# Nanobody design against a TIGR02301 family protein

The target is a TIGR02301 family protein from Paradevosia shaoguanensis.

Target sequence: MSYPARAVDPLYQPQMERLAEIMGSLYFLEPLCKAGGVDWRAQMEGLISADEPDEDRRQRLAGAFNSGYTSFSRLYQTCTPSASEALTRLLVEAEKTARDVHSRYAE

Starting nanobody, numbered sequentially along the chain: QVQLVESGGGLVQAEGSLRLSCLVSGDVSLNILAGWYRQAPGKQREFVARIMLFGITKYADSVRGRFTISKDNSKKTLYLQMGSLQPEDTAVYYCRLYGSESYWGQGTQVTVSS

Predicted complex (target, then binder):
Amino acid sequence: MSYPARAVDPLYQPQMERLAEIMGSLYFLEPLCKAGGVDWRAQMEGLISADEPDEDRRQRLAGAFNSGYTSFSRLYQTCTPSASEALTRLLVEAEKTARDVHSRYAE
Amino acid sequence: QVQLVESGGGLVQAEGSLRLSCLVSGDVSLNILAGWYRQAPGKQREFVARIMLFGITKYADSVRGRFTISKDNSKKTLYLQMGSLQPEDTAVYYCRLYGSESYWGQGTQVTVSS
């Protein structure tokens, strides 16, 4: 016998998870490539604080962040041209995803 | 420690304008999410405006088009420009930083008379 799942996710949950994943990847890549000035972990914590998710959603967002970090940490040990290109593309995607999440964001 | 101090509140006539400021001090950057909330007597605290990374802003429906949130990272100051004020905007206004824990100011009273 199984219990029913928790309440339905907000429609923006997939985009929020992708944004969390991107922030995790940037949290790894920016120090590696000596780039940035953004604390991506602090940004992720702020998004969670603003969204006020239930525990299940919060854990999925944290998991996405960790996955983004771990996947890049396994691929790159130095800032290769490929790592630098990924950093640039992820910053572009982060802005697009952040704008999409904000347009749908619940208070 | 982190401290948020609001200023700029006061008494203003309907259709008037006010600019609220929130000075942030302590070991924290204003590059994180920041916003304004308000609480009218007998009501729950409600969201007013938020500013995020990339300059993305969000407003409560009740204030959209009349209020503008902005910040100055070099001065560590968050602003709320309030225009076309109405009596329903009367409340204590609080600034907030969204960090690992939320930081709140003590509030500044805005009173809009008819």
């Amino acid at each position: 016998m199984s219990y029913p799942a928790r309440a339905v996710d907000p429609l923006y949950q997939p985009q929020m998870e992708r944004l969390a994943e991107i922030m995790g990847s940037l949290y790894f890549l920016e120090p590696l490539c000596k780039a940035g000035g953004v604390d991506w972990r602090a940004q992720m914590e702020g998004l969670i604080s603003a969204d006020e998710p239930d525990e299940d959603r919060r854990q999925r967002l944290a998991g996405a962040f960790n996955s983004g970090y771990t996947s890049f940490s396994r691929l790159y040990q130095t800032c290769t041209p490929s790592a630098s290109e990924a950093l640039t593309r992820l910053l572009v995607e982060a802005e697009k995803t952040a704008r999409d999440v904000h347009s749908r964001y619940a208070e | 420690q982190v401290q948020l101090v609001e200023s700029g509140g006061g008494l203003v006539q309907a259709e008037g304008s006010l600019r609220l400021s929130c000075l942030v001090s302590g070991d924290v950057s204003l590059n994180i999410l920041a916003g304004w909330y308000r609480q009218a007597p007998g009501k729950q605290r409600e969201f007013v405006a938020r500013i995020m990374l990339f300059g993305i802003t969000k407003y409560a429906d009740s204030v959209r088009g009349r209020f503008t949130i902005s910040k100055d990272n070099s001065k560590k100051t968050l602003y709320l420009q309030m225009g076309s004020l109405q009596p329903e905007d009367t409340a204590v206004y609080y600034c907030r930083l969204y960090g690992s824990e939320s930081y709140w100011g003590q509030g500044t009273q805005v009173t809009v008379s008819s």

Every structure and binding outcome here is computed, and none has been measured.

## Step 1: S102G

Q: The binder's Ser102, in CDR3, hydrogen-bonds to the target's Ser49. Would S102G be predicted to bind less well than the starting design?

A: Yes, less well, and with no reliable pose. Glycine removes the hydroxyl and adds flexibility, either of which could unsettle the loop.

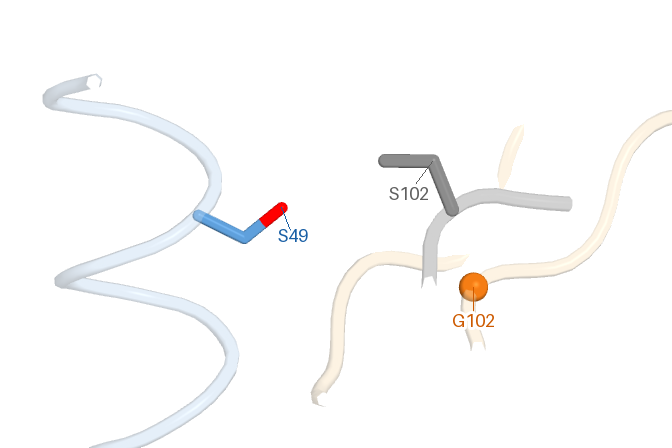
S102G beside target Ser49, with the old side chain gray, the new one orange and target residues blue. Throughout, dashed lines are the polar contacts of just the one model drawn; a bond that most other predictions lack is treated as absent in the text.

## Step 2: I56A

Q: The binder's Ile56, in CDR2, rests against the target's Ala98, Arg99 and His102. What does I56A do to predicted affinity?

A: It falls sharply, and the placement becomes uncertain. Alanine is probably too short to cover this stretch of helix.

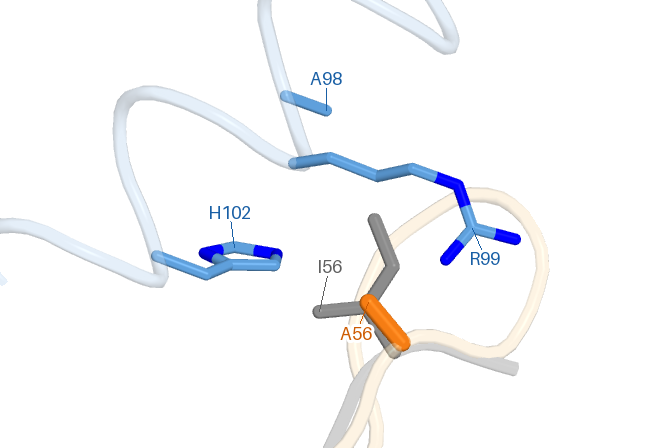
I56A with target Ala98, Arg99 and His102.

## Step 3: Y98I

Q: The binder's Tyr98, in CDR3, lies over the target's Gly46, Ser49 and Ala50. How does Y98I compare with the best design so far?

A: Modelled binding is much weaker, with no dependable pose. Such small target residues likely leave a flat surface that suits a ring better than a branched chain.

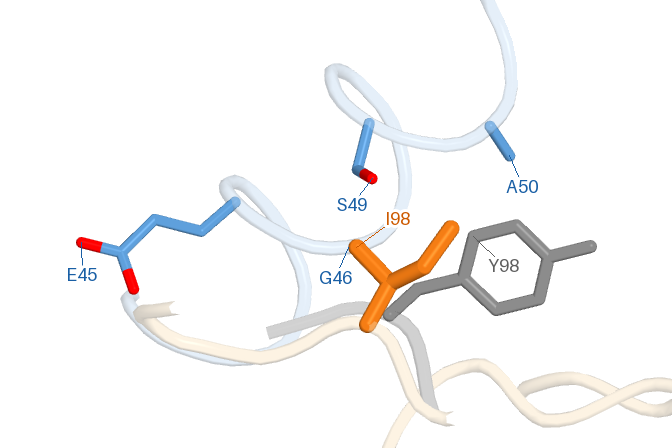
Y98I laid onto the earlier design's pose, with target Glu45, Gly46, Ser49 and Ala50.

## Step 4: I56Q/S102N

Q: The binder's Ile56 touches target Ala98, Arg99 and His102, while its Ser102 bonds to target Ser49. Tighter or looser predicted binding after I56Q/S102N?

A: Far looser, without a convincing pose. Glutamine may make the packing site too polar, and asparagine may miss serine's hydrogen bond, but their effects cannot be separated.

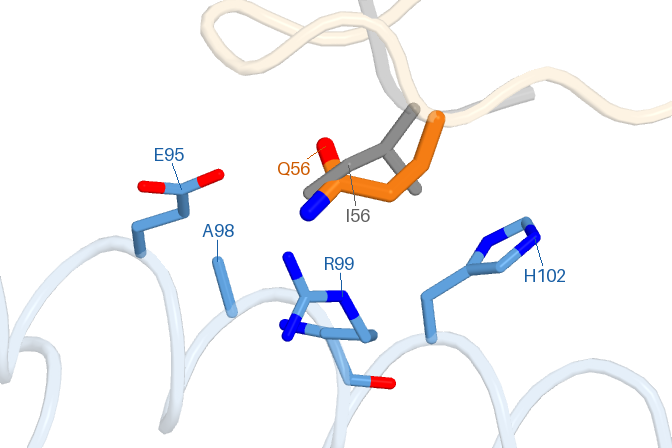
I56Q with target Glu95, Ala98, Arg99 and His102.

## Step 5: L33I/Y98S

Q: The binder's Leu33, in CDR1, contacts target Gly46 and Leu47, and its Tyr98 covers target Gly46, Ser49 and Ala50. Is L33I/Y98S expected to weaken binding?

A: Yes, greatly, and no clear pose emerges. Losing the tyrosine ring is a plausible cause, though this pair alone cannot establish that.

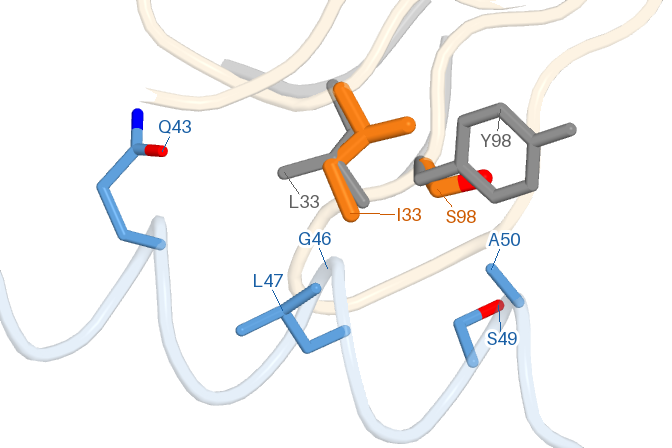
L33I/Y98S with target Gln43, Gly46, Leu47, Ser49 and Ala50.

## Step 6: L33I

Q: With the binder's Leu33 sitting against target Gly46 and Leu47, how does L33I alone affect computed affinity?

A: Affinity increases, making this the best design so far. Ile33 touches the same two residues, so the contacts do not explain the gain, though its earlier branching may fit better. The result points to Y98S as the problem in step 5.

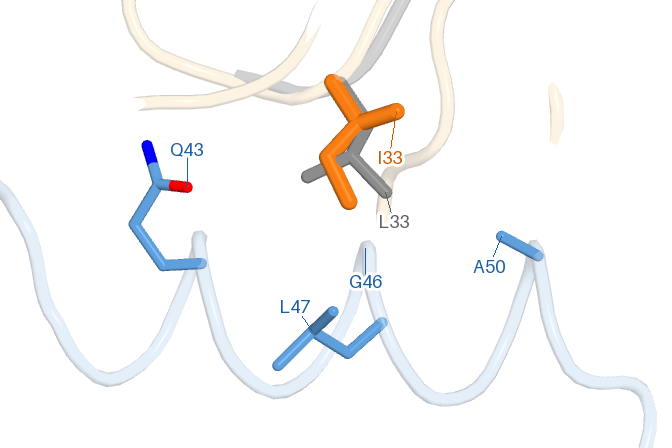
L33I with target Gln43, Gly46, Leu47 and Ala50.

## Step 7: R96N/Y98E

Q: In the binder's CDR3, Arg96 hydrogen-bonds to target Ser49 and Tyr98 covers target Gly46, Ser49 and Ala50. How does R96N/Y98E compare with the L33I design?

A: It is predicted to bind much more weakly, in no trustworthy pose. Asparagine lacks arginine's reach and glutamate replaces a ring with a charge, so either could be responsible.

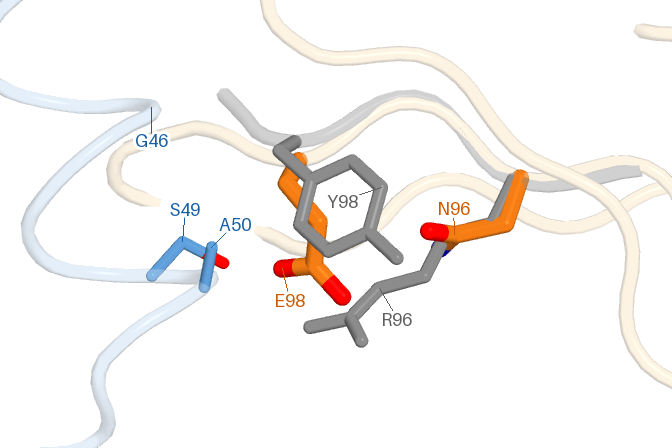
R96N/Y98E laid onto the earlier design's pose, with target Gly46, Ser49 and Ala50.

## Step 8: I56R/Y98F

Q: The binder's Ile56 meets target Ala98, Arg99 and His102, and its Tyr98 meets target Gly46, Ser49 and Ala50. Tighter or looser in the model after I56R/Y98F?

A: Much looser, with the pose unresolved. The new arginine could repel the target's Arg99, or the tyrosine hydroxyl could matter. Whether phenylalanine alone would work remains open.

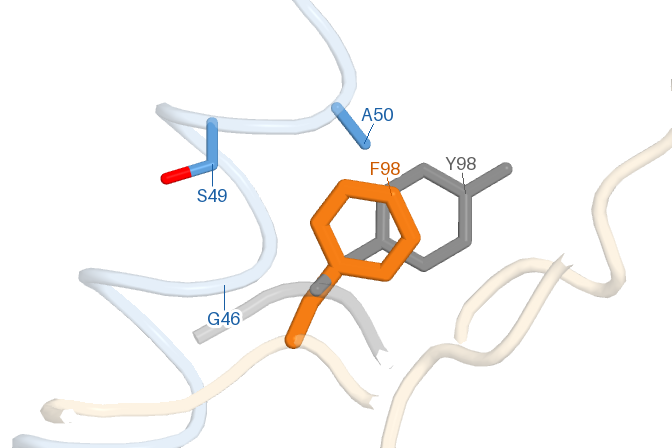
Y98F with target Gly46, Ser49 and Ala50.

## Step 9: Y98K

Q: Y98K puts lysine where the binder's Tyr98 covers target Gly46, Ser49 and Ala50. Would predicted binding suffer?

A: Yes, severely, and the nanobody finds no reliable position. A flexible, charged chain presumably cannot reproduce the ring's broad contact.

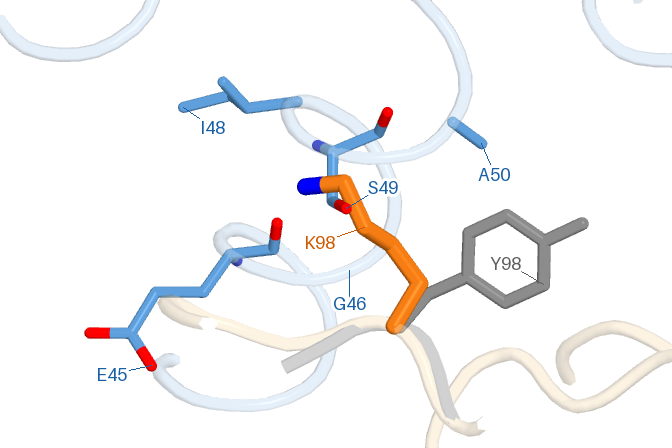
Y98K laid onto the earlier design's pose, with target Glu45, Gly46, Ile48, Ser49 and Ala50.

## Step 10: M52N

Q: The binder's Met52, in CDR2, leans on the target's His102. What is the expected effect of M52N on affinity?

A: A steep drop, with the pose left in doubt. Asparagine is shorter and more polar, and probably cannot replace methionine against the histidine ring.

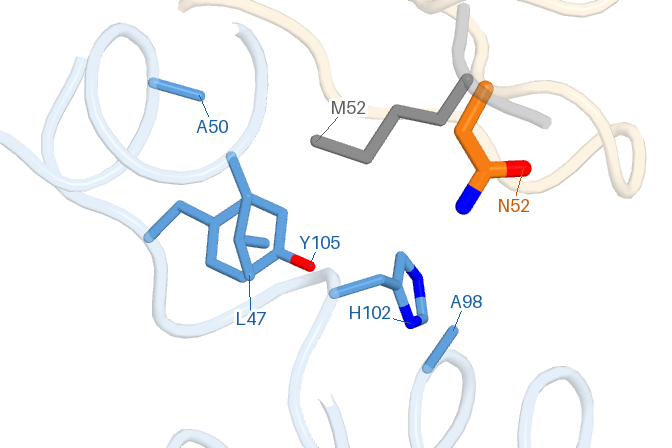
M52N with target Leu47, Ala50, Ala98, His102 and Tyr105.

## Step 11: I33G

Q: The binder's Ile33 touches target Gly46 and Leu47. How does I33G compare with the best design so far?

A: Predicted binding is weaker. Gly33 makes no lasting contact, likely leaving a gap. Elsewhere, the binder's Met52 gains target Ala50, while its Leu53 loses target Val38.

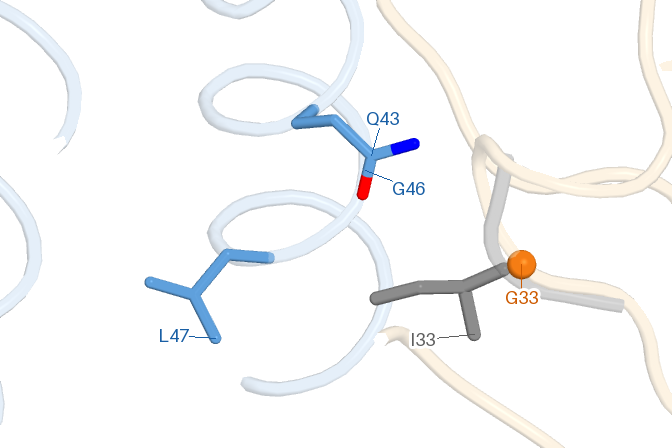
I33G with target Gln43, Gly46 and Leu47.

## Step 12: L53T

Q: The binder's Leu53, in CDR2, nestles against target Val38, Trp40 and Gln43. Tighter or looser computed binding after L53T?

A: Looser. Thr53 hydrogen-bonds to target Gln43, the binder's Asn31 bonds to the backbone of target Gly37, and its Phe54 reaches target Trp40. These gains apparently do not repay the loss of leucine's hydrophobic packing.

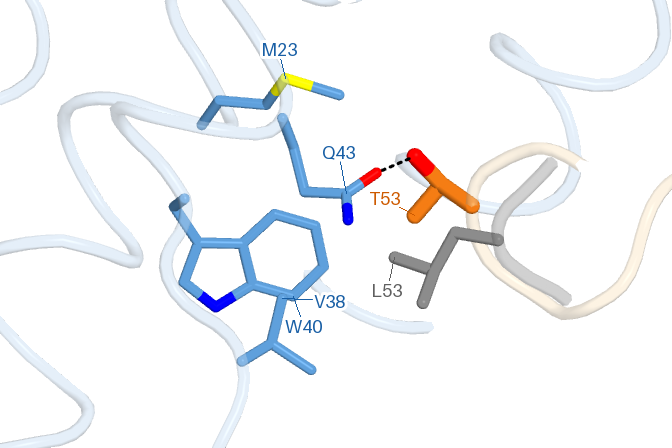
L53T with target Met23, Val38, Trp40 and Gln43.

## Step 13: L53F/G55D

Q: The binder's Leu53 contacts target Val38, Trp40 and Gln43, while nearby Gly55 has no consistent target partner. Would L53F/G55D be predicted to bind less well?

A: No, it binds better in the model, and both changes join L33I in the best design so far. Phe53 gives up target Val38, keeps Trp40 and Gln43, and adds Met23, Leu47 and Ala98. The binder's Phe54 trades target Ala98 for Trp40, and Asp55 makes no steady contact. The larger ring plausibly fills a hydrophobic pocket, but neither change is tested alone.

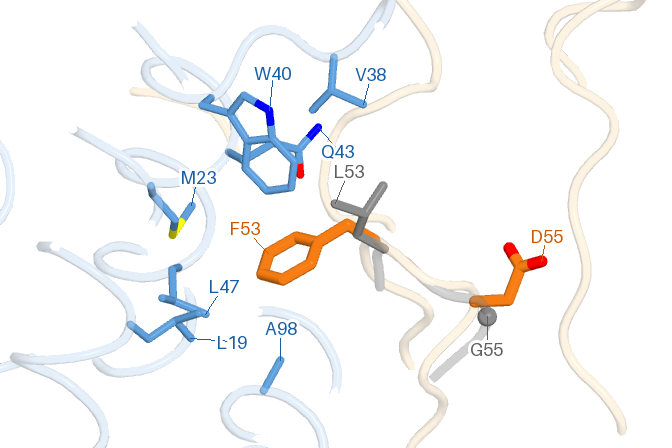
L53F/G55D with target Leu19, Met23, Val38, Trp40, Gln43, Leu47 and Ala98.

## Step 14: G99I

Q: The binder's Gly99, in CDR3, only grazes target Glu45 and Ser49. What does G99I do to modelled affinity?

A: It decreases. Ile99 still just brushes those residues, and two hydrogen bonds disappear: binder Arg96 to target Ser49, and the backbone bond between binder Phe54 and target Arg99. The loop may need glycine's freedom to seat the nanobody.

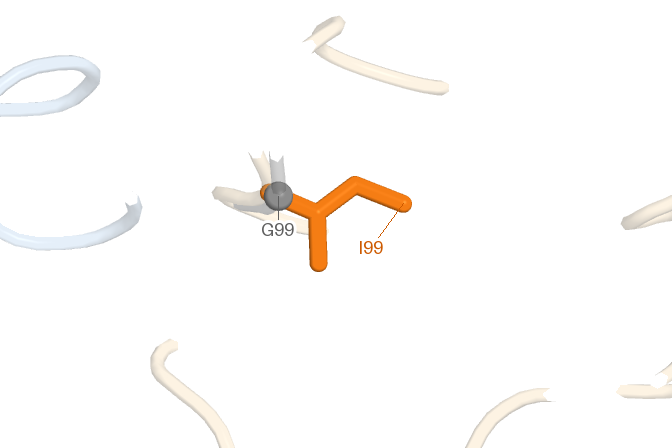
G99I, with no target residue close enough to be drawn.

## Step 15: I33T

Q: I33T replaces the binder's isoleucine against target Gly46 and Leu47. How does it compare with the best design so far?

A: Weaker binding is predicted. Thr33 only skims target Gln43. Elsewhere, the binder's Arg50 gains a salt bridge with target Glu107, its Phe53 reaches target Leu19, and its Phe54 reaches target Leu91. Threonine branches like isoleucine, so this site seems to need nonpolar bulk as well.

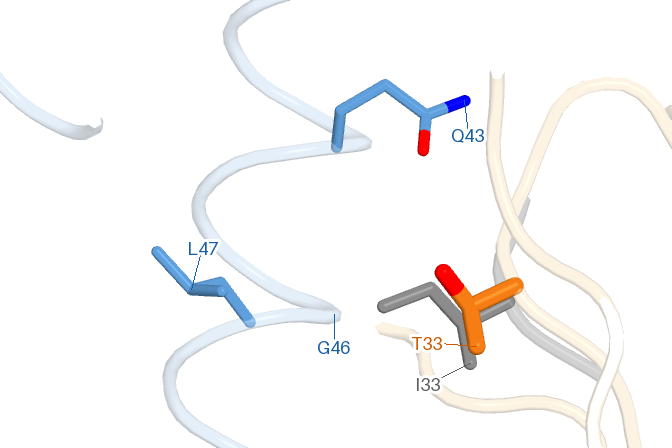
I33T with target Gln43, Gly46 and Leu47.

## Step 16: K58I

Q: The binder's Lys58, in CDR2, lies against target His102 and Glu107 and forms a salt bridge with the latter. Tighter or looser predicted binding after K58I?

A: Tighter, so the change is kept. Ile58 touches only target His102, which the binder's Ile56 no longer contacts. The lost contacts do not explain the gain, but an exposed salt bridge may be worth less than a snug nonpolar fit.

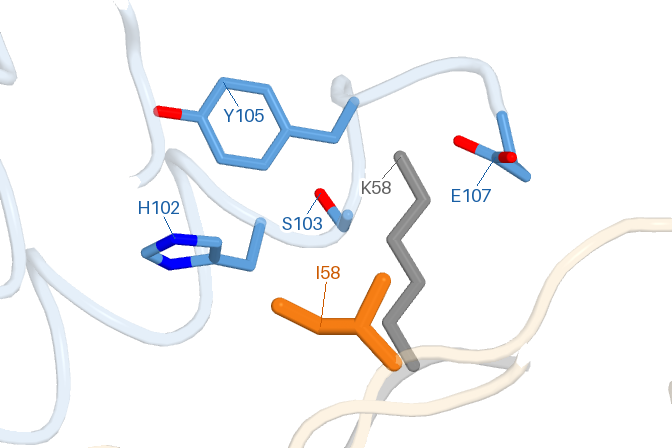
K58I with target His102, Ser103, Tyr105 and Glu107.

## What this target wants

The best design overall carries L33I/L53F/G55D/K58I. It is predicted to bind far better than the start, with a confidently modelled interface.

Final sequence: QVQLVESGGGLVQAEGSLRLSCLVSGDVSLNIIAGWYRQAPGKQREFVARIMFFDITIYADSVRGRFTISKDNSKKTLYLQMGSLQPEDTAVYYCRLYGSESYWGQGTQVTVSS

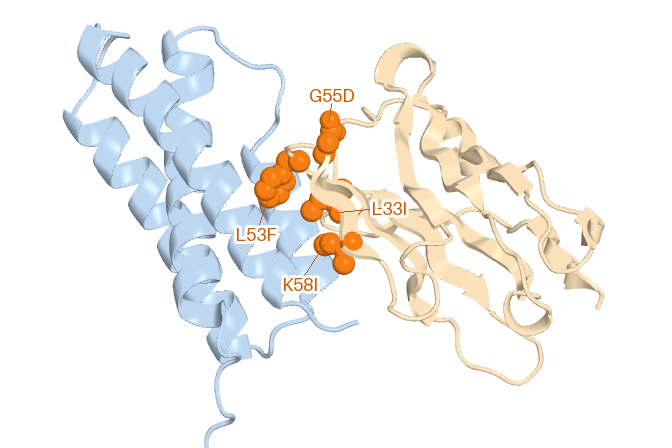
The final complex, with the target pale blue, the binder pale orange and side chains that differ from the start as orange spheres.

The predictions favor a largely hydrophobic CDR2. The binder's Phe53, introduced together with Asp55, sets its ring against target Met23, Trp40, Gln43 and Ala98. Its Phe54, never varied, meets target Trp40, Ala94 and Glu95 and makes a backbone hydrogen bond with Arg99. Sizeable nonpolar side chains suit the neighboring positions, with binder Ile56 on target Ala98 and Arg99, and binder Met52 and Ile58 on target His102.

Along the target's Gln43 to Ala50 helix, the models prefer the binder's isoleucine at 33, tyrosine at 98 and glycine at 99. Hydrogen bonds run from binder Asn31 to target Gln43 and from binder Arg96 to target Ser49. The binder's Ser102 also seems worth keeping, although its starting hydrogen bond is not seen in the final model.

The predictions argue against small or polar replacements at binder positions 33, 52, 53 and 56, against losing the ring at 98, and against bulk at 99. They give no reason to trade nonpolar packing for a hydrogen bond or a salt bridge to the target's Glu107.